A lysine on a target loop sits amid this binding site, where the starting binder meets it with a salt bridge, hydrogen bonds and side-chain packing. The target is a phage gp6-like head-tail connector family protein from Rickettsia bellii, and its partner is a 69-residue minibinder. All structures and binding outcomes here are computed, and none is measured.

Target: MILGLIDAAITAAENFTKLNFISKQIKFVCNIYGKREFLLKYNPVLRILKVTKKFKDQENEITLDDYVIDQNILALTKSLNNEELTVEYISGYDKDNIPHAIKHGIMLHIAEMYDRQAQNCVGLSKEVKNLYLPYRNIRM

Starting binder: QRPLERYEIILPRRERERLARRYRENPASLTFEQLVDVIDDGRERWVPATVTFEMLSDGGWRATIREIQ

The predicted pose of the binder on its target:
């Protein structure tokens, strides 16, 4: 019973915020078309594993000197034409870096569901939503 | 019109099984419209887009984002 409530609360928080709390490996692929900035939509970005460019059948890894990452925006130091960009990264939080407001919201949501088992109550309370709102991904 | 963005997601087994069940029950539930954030000449803006999830043979998922004109 309680393990099910924990899983439900985490899932609800992820759905509301559009953030990945359980770390996932993501492979982002797009055409460059001369752009320098690329917005990664699976957030937060925890760690970049590998950035490659592909021209025709040749793939080349881009080194750390050729791009910067600011939150979820990857910026190339120069434009690349007629190439495909691939970014492999981890989306999620380390257990030590989960925001306190998120942890509190999950715990509160669990407590609210536990107290409501006899009352048939579902969904996020206003208090829990207020804890999550600052972390909601408005970019998506 | 706009180039496709694609995401390939390596999911934990439980998440894969959950999404596979939803896909089997209602394939249309994995295609939906939403506003997505894009960057264009240093400016962020929200555009309407179609997002489609497809199950990959290795148990992962592909999300394809296509801008609605």
């Amino acid at each position: 019973m309680i393990l099910g409530l924990i899983d439900a609360a985490i899932t609800a928080a992820e759905n509301f915020t559009k953030l990945n709390f359980i770390s996932k490996q993501i492979k982002f692929v797009c055409n460059i078309y001369g752009k320098r900035e690329f917005l990664l939509k699976y957030n937060p970005v925890l760690r970049i594993l590998k950035v490659t460019k592909k021209f025709k059948d040749q793939e080349n890894e881009i080194t750390l000197d050729d791009y910067v990452i600011d939150q979820n925006i990857l910026a190339l130091t120069k434009s690349l034409n007629n190439e495909e960009l691939t970014v492999e990264y981890i989306s999620g939080y380390d257990k030590d870096n989960i925001p306190h407001a998120i942890k509190h919201g999950i715990m509160l949501h669990i407590a609210e569901m536990y107290d409501r088992q006899a009352q048939n109550c579902v969904g996020l309370s206003k208090e829990v939503k207020n804890l999550y709102l600052p972390y909601r991904n408005i970019r998506m | 019109q706009r180039p496709l963005e694609r995401y390939e997601i390596i999911l934990p087994r439980r998440e894969r099984e959950r999404l596979a069940r939803r896909y089997r029950e209602n394939p249309a539930s994995l295609t939906f419209e939403q506003l997505v954030d894009v960057i264009d000449d240093g400016r962020e803006r929200w555009v309407p887009a179609t997002v489609t999830f497809e199950m990959l043979s290795d148990g992962g998922w592909r999300a394809t984002i296509r801008e609605i004109q």

The binder's first strand pairs with a target strand: binder Arg6, Glu8 and Ile10 form backbone hydrogen bonds with target Val29, Lys27 and Gln25. Binder Glu5 and Tyr7 both meet target Phe28 and that lysine, Lys41. Each variant mutates the incumbent, the best binder so far, and is compared with it.

## Variant 1

Q: What do Tyr7Trp, Leu35Phe and Glu44Asp do together?

A: Computed binding goes down sharply, and no reliable pose remains. Binder Tyr7 ordinarily nestles among target Ile26, Phe28, Lys41 and Tyr42, hydrogen-bonding to the loop's backbone. Tryptophan, larger and without a hydroxyl, may fit poorly, though the other, more peripheral mutations could contribute.

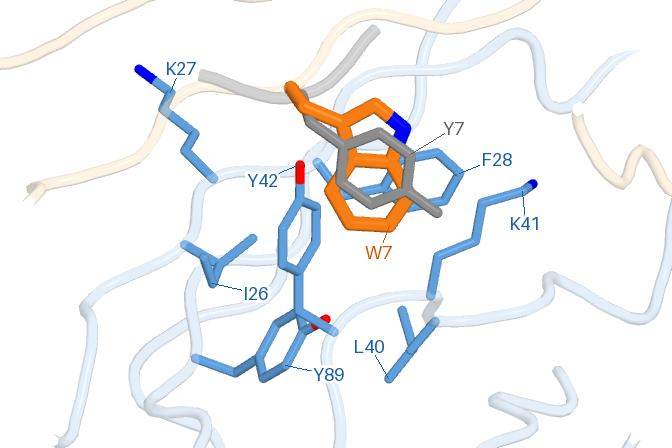
Tyr7Trp near target Phe28, Lys41 and Tyr42, with the old side chain gray, the new orange and the target blue. Each close-up shows one of several predicted models, with close polar atoms joined by dashes; the description keeps to bonds found in a majority of the models.

## Variant 2

Q: How about Glu5Leu, Tyr7His and Arg14Lys?

A: This variant scores far below the incumbent, with its placement uncertain. Leucine cannot keep the salt bridge to target Lys41, histidine shrinks the ring, and lysine alters the partner of target Asp7. Their effects cannot be separated here.

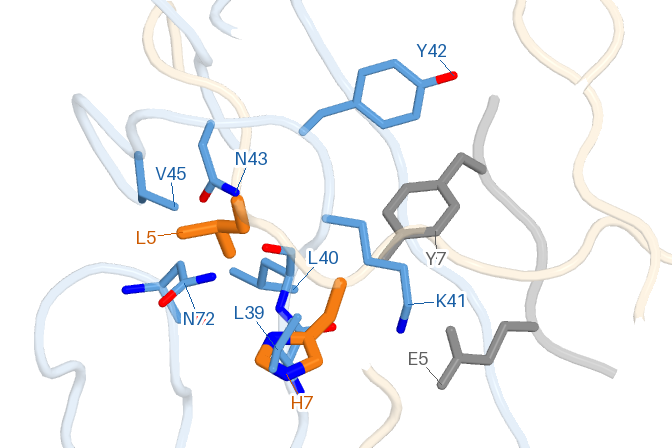
Tyr7His and Glu5Leu overlaid on the incumbent's pose, with target Leu39, Lys41 and Tyr42.

## Variant 3

Q: Glu5Arg, Glu8Ser and Ile10Met all lie in the first strand. What happens?

A: The variant underperforms badly in silico and finds no dependable pose. Arginine may repel target Lys41, which glutamate attracts. Binder positions 8 and 10 pair through their backbones, so any effect on that pairing would be indirect.

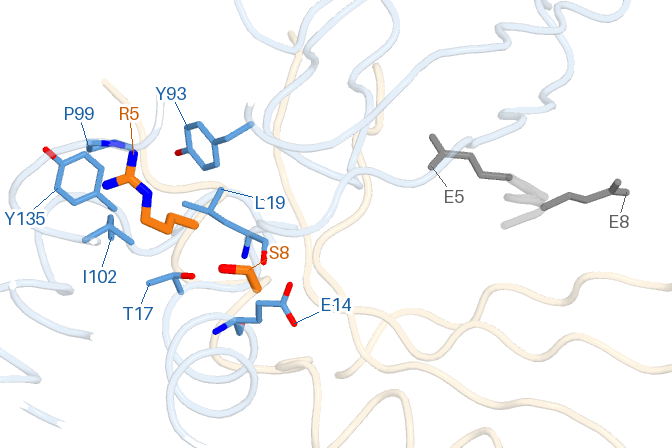
Glu5Arg and Glu8Ser overlaid on the incumbent's pose, with target Glu14, Thr17 and Leu19.

## Variant 4

Q: What follows from Leu4Gly, Leu35Phe and Val36Glu?

A: Computed binding goes down, and the pose becomes uncertain. Of the original residues, only Val36 packs appreciably, against target Lys41. Losing that nonpolar contact may matter, as may loosening a strand with glycine.

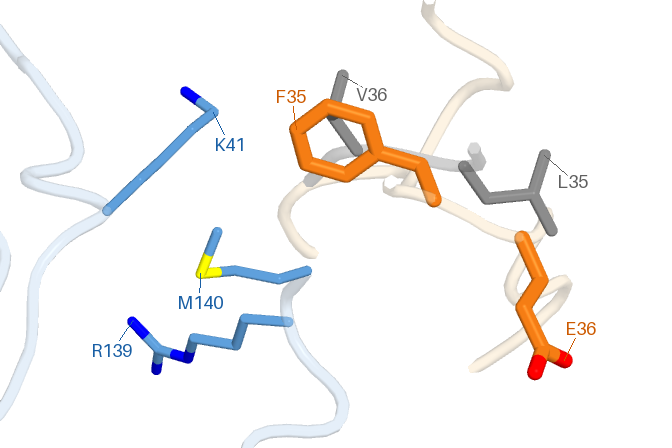
Val36Glu and Leu35Phe overlaid on the incumbent's pose, with target Lys41, Arg139 and Met140.

## Variant 5

Q: Where do Pro3Arg, Ile10Ser and Leu35Ile leave us?

A: They score about level, so the incumbent stays. Binder Ser10 gives up the packing and backbone bond with target Gln25, Arg3 nears the like-charged target Lys35, and Ile35 grazes target Ile138. That end of the strand pairing seems dispensable.

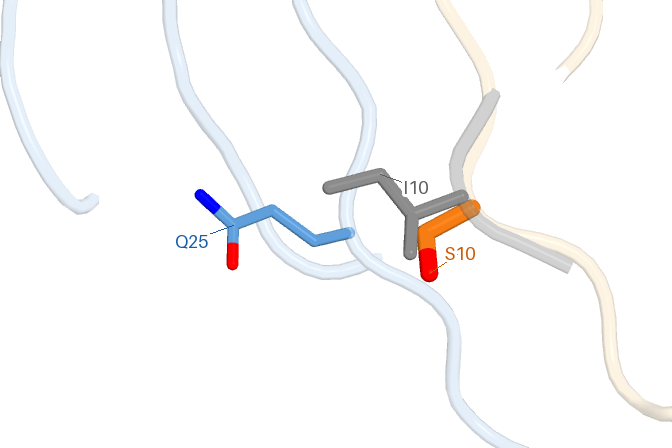
Ile10Ser beside target Gln25.

## Variant 6

Q: What does Glu5Leu do alone?

A: It is expected to make a far weaker binder, with no trustworthy pose. Glutamate lies against target Phe28 while pairing with target Lys41, and leucine could supply only the packing. The negative charge probably matters, and this mutation could suffice to explain variant 2.

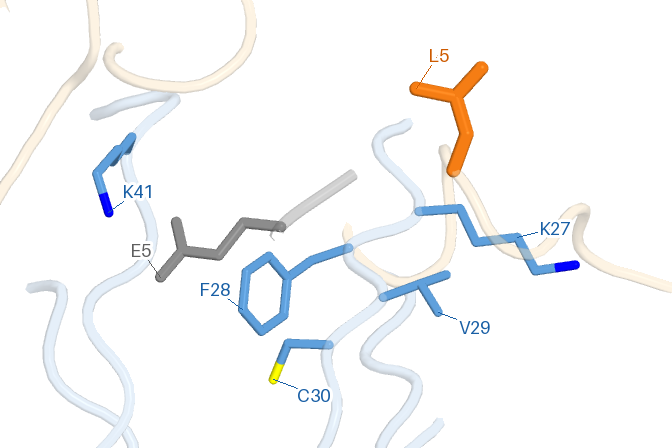
Glu5Leu overlaid on the incumbent's pose, with target Phe28 and Lys41.

## Variant 7

Q: And Leu4Ile, next door?

A: Computed binding is essentially unchanged, and the mutation is not kept. Either isomer only brushes target Cys30, so little changes at the interface.

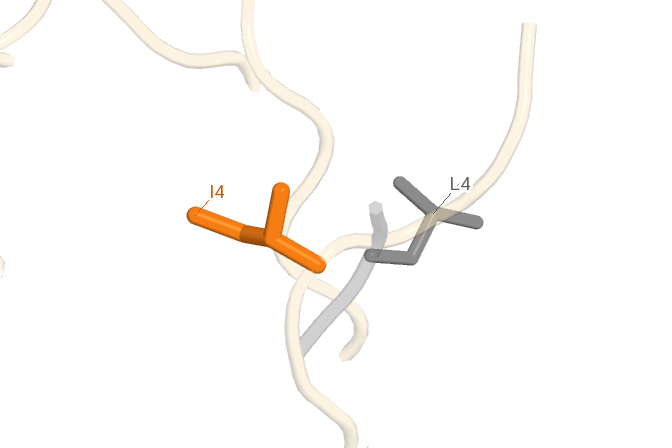
Leu4Ile, with no target residue close enough to draw.

## Variant 8

Q: How do Leu4Tyr, Ile9Thr and Phe53Tyr fare?

A: They score far below the incumbent and leave the pose unresolved. Binder Ile9 rests on target Ile26 and Tyr42, a surface that smaller, polar threonine may suit poorly. The new tyrosines replace marginal contacts but could also interfere.

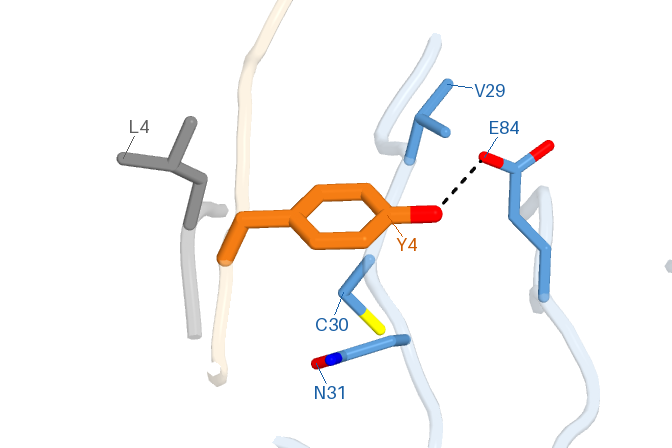
Leu4Tyr near target Val29, Cys30 and Asn31.

## Variant 9

Q: What about Gln34Ser, in the second strand?

A: It underperforms in silico, and its placement is unreliable. Binder Gln34 has no consistent target contact, so the contacts do not explain this result.

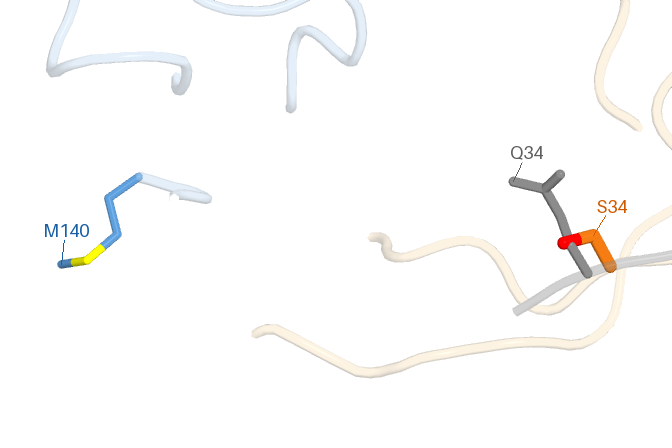
Gln34Ser with target Met140.

## Variant 10

Q: What should we expect from Pro3Ile, Ile10Leu and Val36Gln?

A: A much weaker binder is predicted, without a settled pose. As in variant 4, a longer, polar residue replaces the valine against target Lys41, but neither variant isolates that mutation.

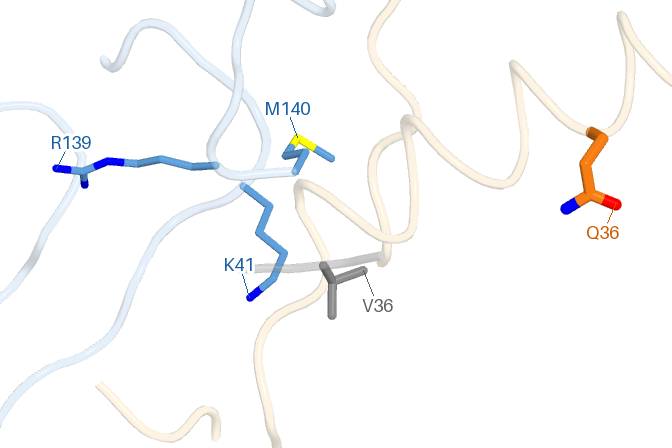
Val36Gln overlaid on the incumbent's pose, with target Lys41, Arg139 and Met140.

## Variant 11

Q: Glu44Lys reverses a charge in the third strand. With what result?

A: It roughly ties in silico and is set aside. Like glutamate, lysine skims target Leu39 and Ile73. Elsewhere, binder Arg14 gains a hydrogen bond to target Thr11 while packing on target Lys24 and Gln25 lapses, perhaps an even trade.

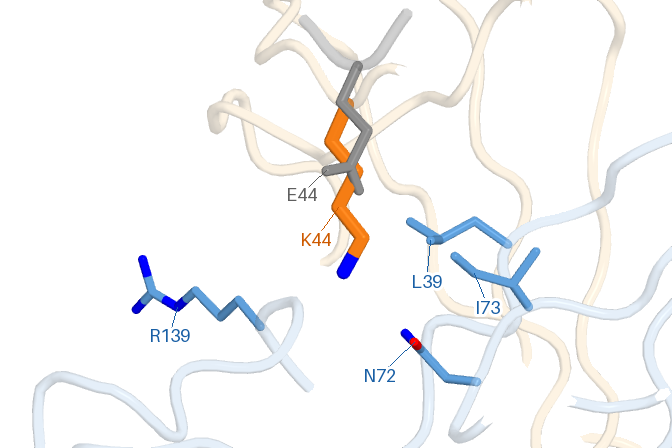
Glu44Lys near target Leu39, Asn72, Ile73 and Arg139.

## Variant 12

Q: What does Pro3Phe do, early in the first strand?

A: Computed binding goes up, and this becomes the incumbent. Proline makes no lasting contact, whereas phenylalanine lies against target Cys30 and Asn31. The ring plausibly extends the interface enough to outweigh a lost salt bridge between binder Arg6 and target Glu84.

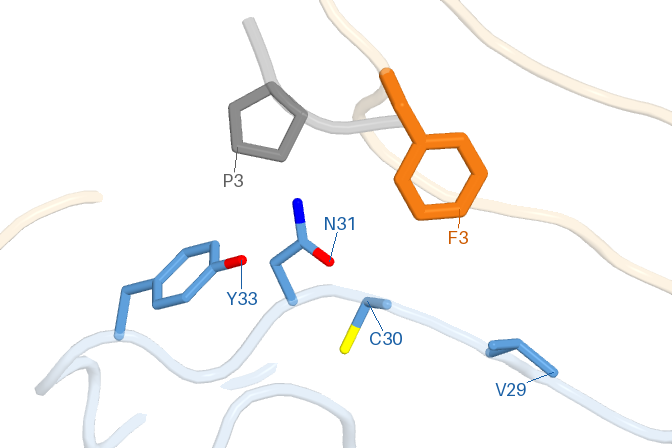
Pro3Phe near target Cys30, Asn31 and Tyr33.

## Variant 13

Q: With Phe3 in place, what do Leu4Ile, Ile10Val and Gly60Arg do?

A: They score above the incumbent, and all are carried forward. Binder Ile4 and Val10 touch only lightly, the target Gln25 contacts disappear, and Arg60 has no regular partner. Some contacts with target Leu39 and Lys24 also go.

In the binder's helix, however, Arg13 now packs against and hydrogen-bonds to target Thr11, and Arg14 bonds to the backbone of target Lys18. These contacts may explain the gain, though no single mutation can claim it.

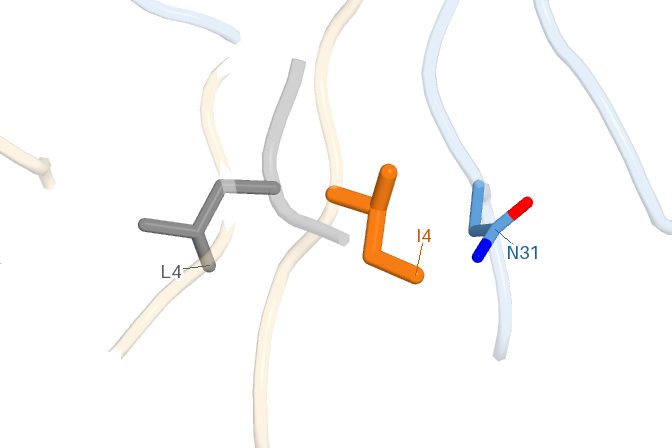
Leu4Ile beside target Asn31.

## Variant 14

Q: What comes of Glu8Pro, Ile9Val and Val36Met?

A: Computed binding drops steeply, and no convincing pose emerges. Proline lacks an amide hydrogen and may disrupt strand pairing with target Lys27. Valine offers less bulk against target Lys24, Ile26 and Tyr42, while methionine replaces what is now a faint contact with target Lys41. Any could contribute.

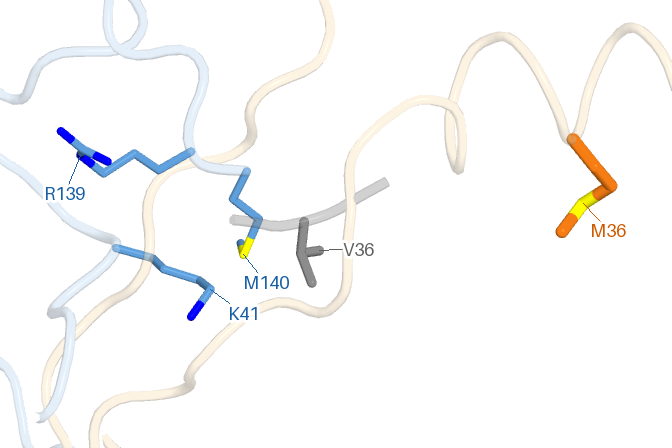
Val36Met overlaid on the incumbent's pose, with target Lys41, Arg139 and Met140.

## Variant 15

Q: How does Ile65Phe, in the fourth strand, compare?

A: It scores about the same, so isoleucine stays. Phenylalanine loses the packing on target Met140, and binder Ile39 leaves target Phe38, suggesting that neither contact is decisive.

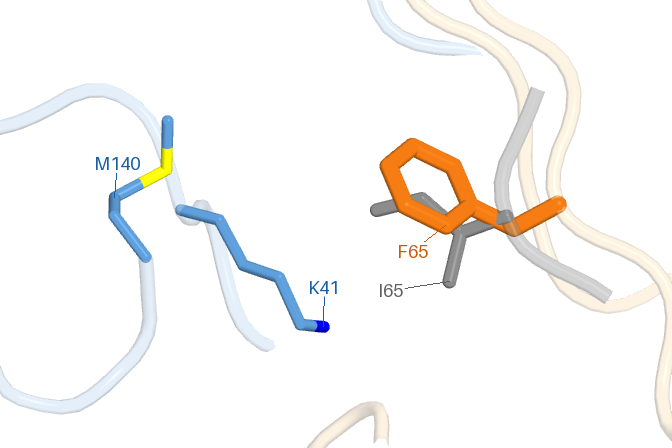
Ile65Phe with target Lys41 and Met140.

## Variant 16

Q: What happens with Arg14Glu, Asp37Met and Gly42Asn?

A: The variant greatly underperforms in silico. Binder positions 37 and 42 keep their backbone bonds, but methionine trades a salt bridge with target Arg139 for packing. Binder Glu14 loses target Lys18, and its helix neighbours lose hydrogen bonds to target Thr11 and Tyr42. The cost could lie in either region.

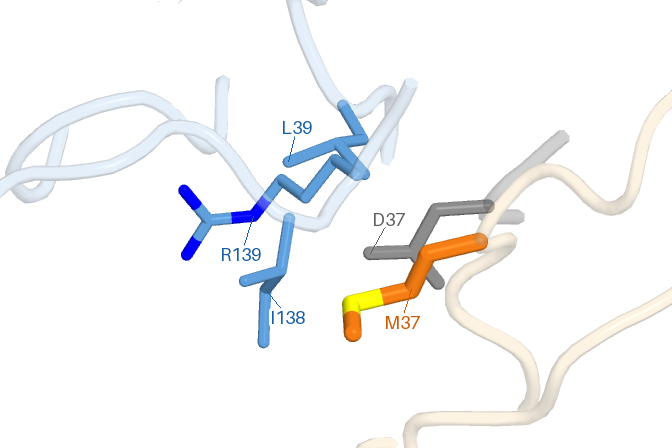
Asp37Met near target Leu39, Ile138 and Arg139.

## Variant 17

Q: What about Arg14Lys alone, which keeps the charge?

A: It is expected to be a far weaker binder. Lysine merely grazes target Asp7, the bond to target Lys18 is gone, and binder Arg13 leaves target Thr11. A new salt bridge from binder Glu15 to target Lys24 does not compensate. Arginine's branched hydrogen-bonding group seems to matter beyond its charge.

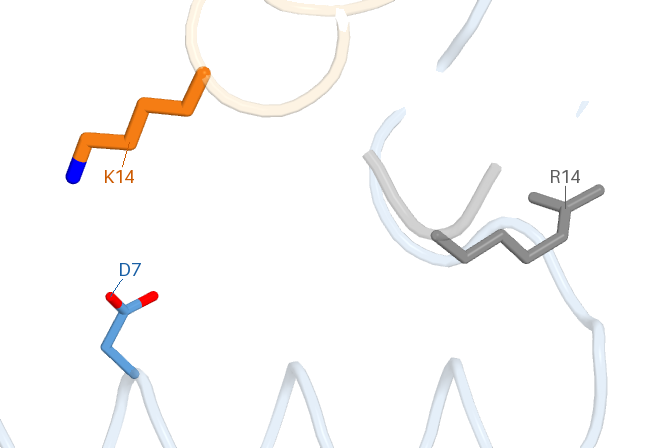
Arg14Lys with target Asp7, the incumbent overlaid on the new pose.

## Variant 18

Q: And Glu15Asp, one step along the helix?

A: It scores far below the incumbent. Glutamate packs against and hydrogen-bonds to target Tyr42, which aspartate, one carbon shorter, apparently cannot reach. The neighbouring arginines also lose target Thr11 and Lys18, suggesting that the helix contacts depend on one another.

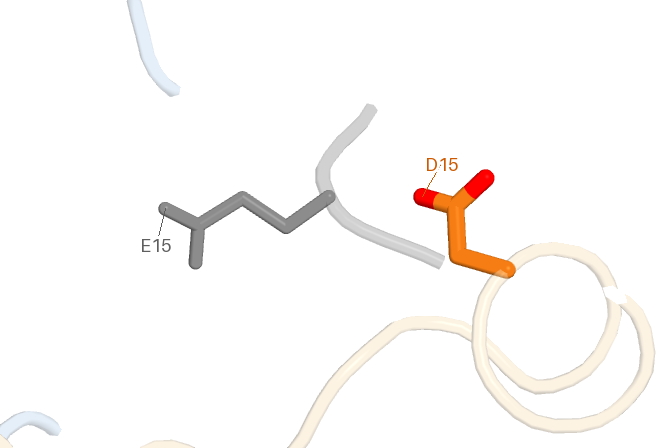
Glu15Asp, the incumbent overlaid on the new pose, with no target residue close enough to draw.

## What the target wants

Variant 13 is the best overall, carrying Pro3Phe, Leu4Ile, Ile10Val and Gly60Arg. It scores far above the start, with a confidently predicted interface.

Final binder: QRFIERYEIVLPRRERERLARRYRENPASLTFEQLVDVIDDGRERWVPATVTFEMLSDGRWRATIREIQ

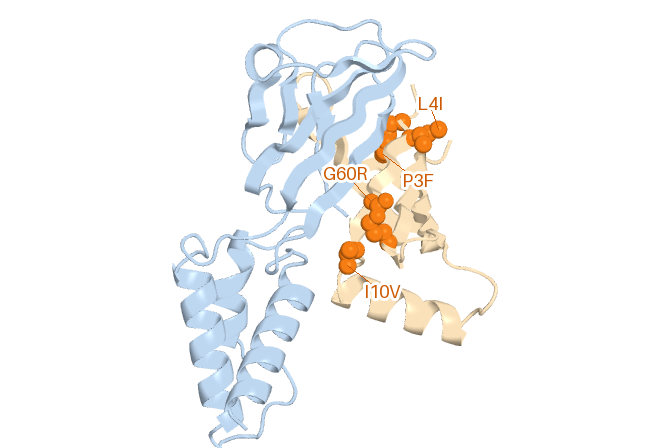
The final complex, target pale blue and binder pale orange, with side chains changed from the start as orange spheres.

The predictions favor a binder strand paired with target Lys27 and Val29, carrying phenylalanine at position 3 and glutamate at 5, the latter for target Lys41. Tyrosine at 7 and isoleucine at 9 appear to suit the surface around target Tyr42, though that evidence comes from combined mutations.

In the binder's helix, they favor full-length Arg14 and Glu15 for target Lys18 and Tyr42, with Arg13 meeting target Thr11. Elsewhere in the model, acidic binder Asp37 and Glu44 pair with target Arg139, while hydrophobic Ile39 and Trp46 cover target Leu39 and Ile138, respectively.

Binder positions 4, 10, 44 and 65 tolerate some substitutions. The predictions argue against removing the charge at 5, shortening 14 or 15, placing serine at 34 and, less certainly, putting proline within the paired segment.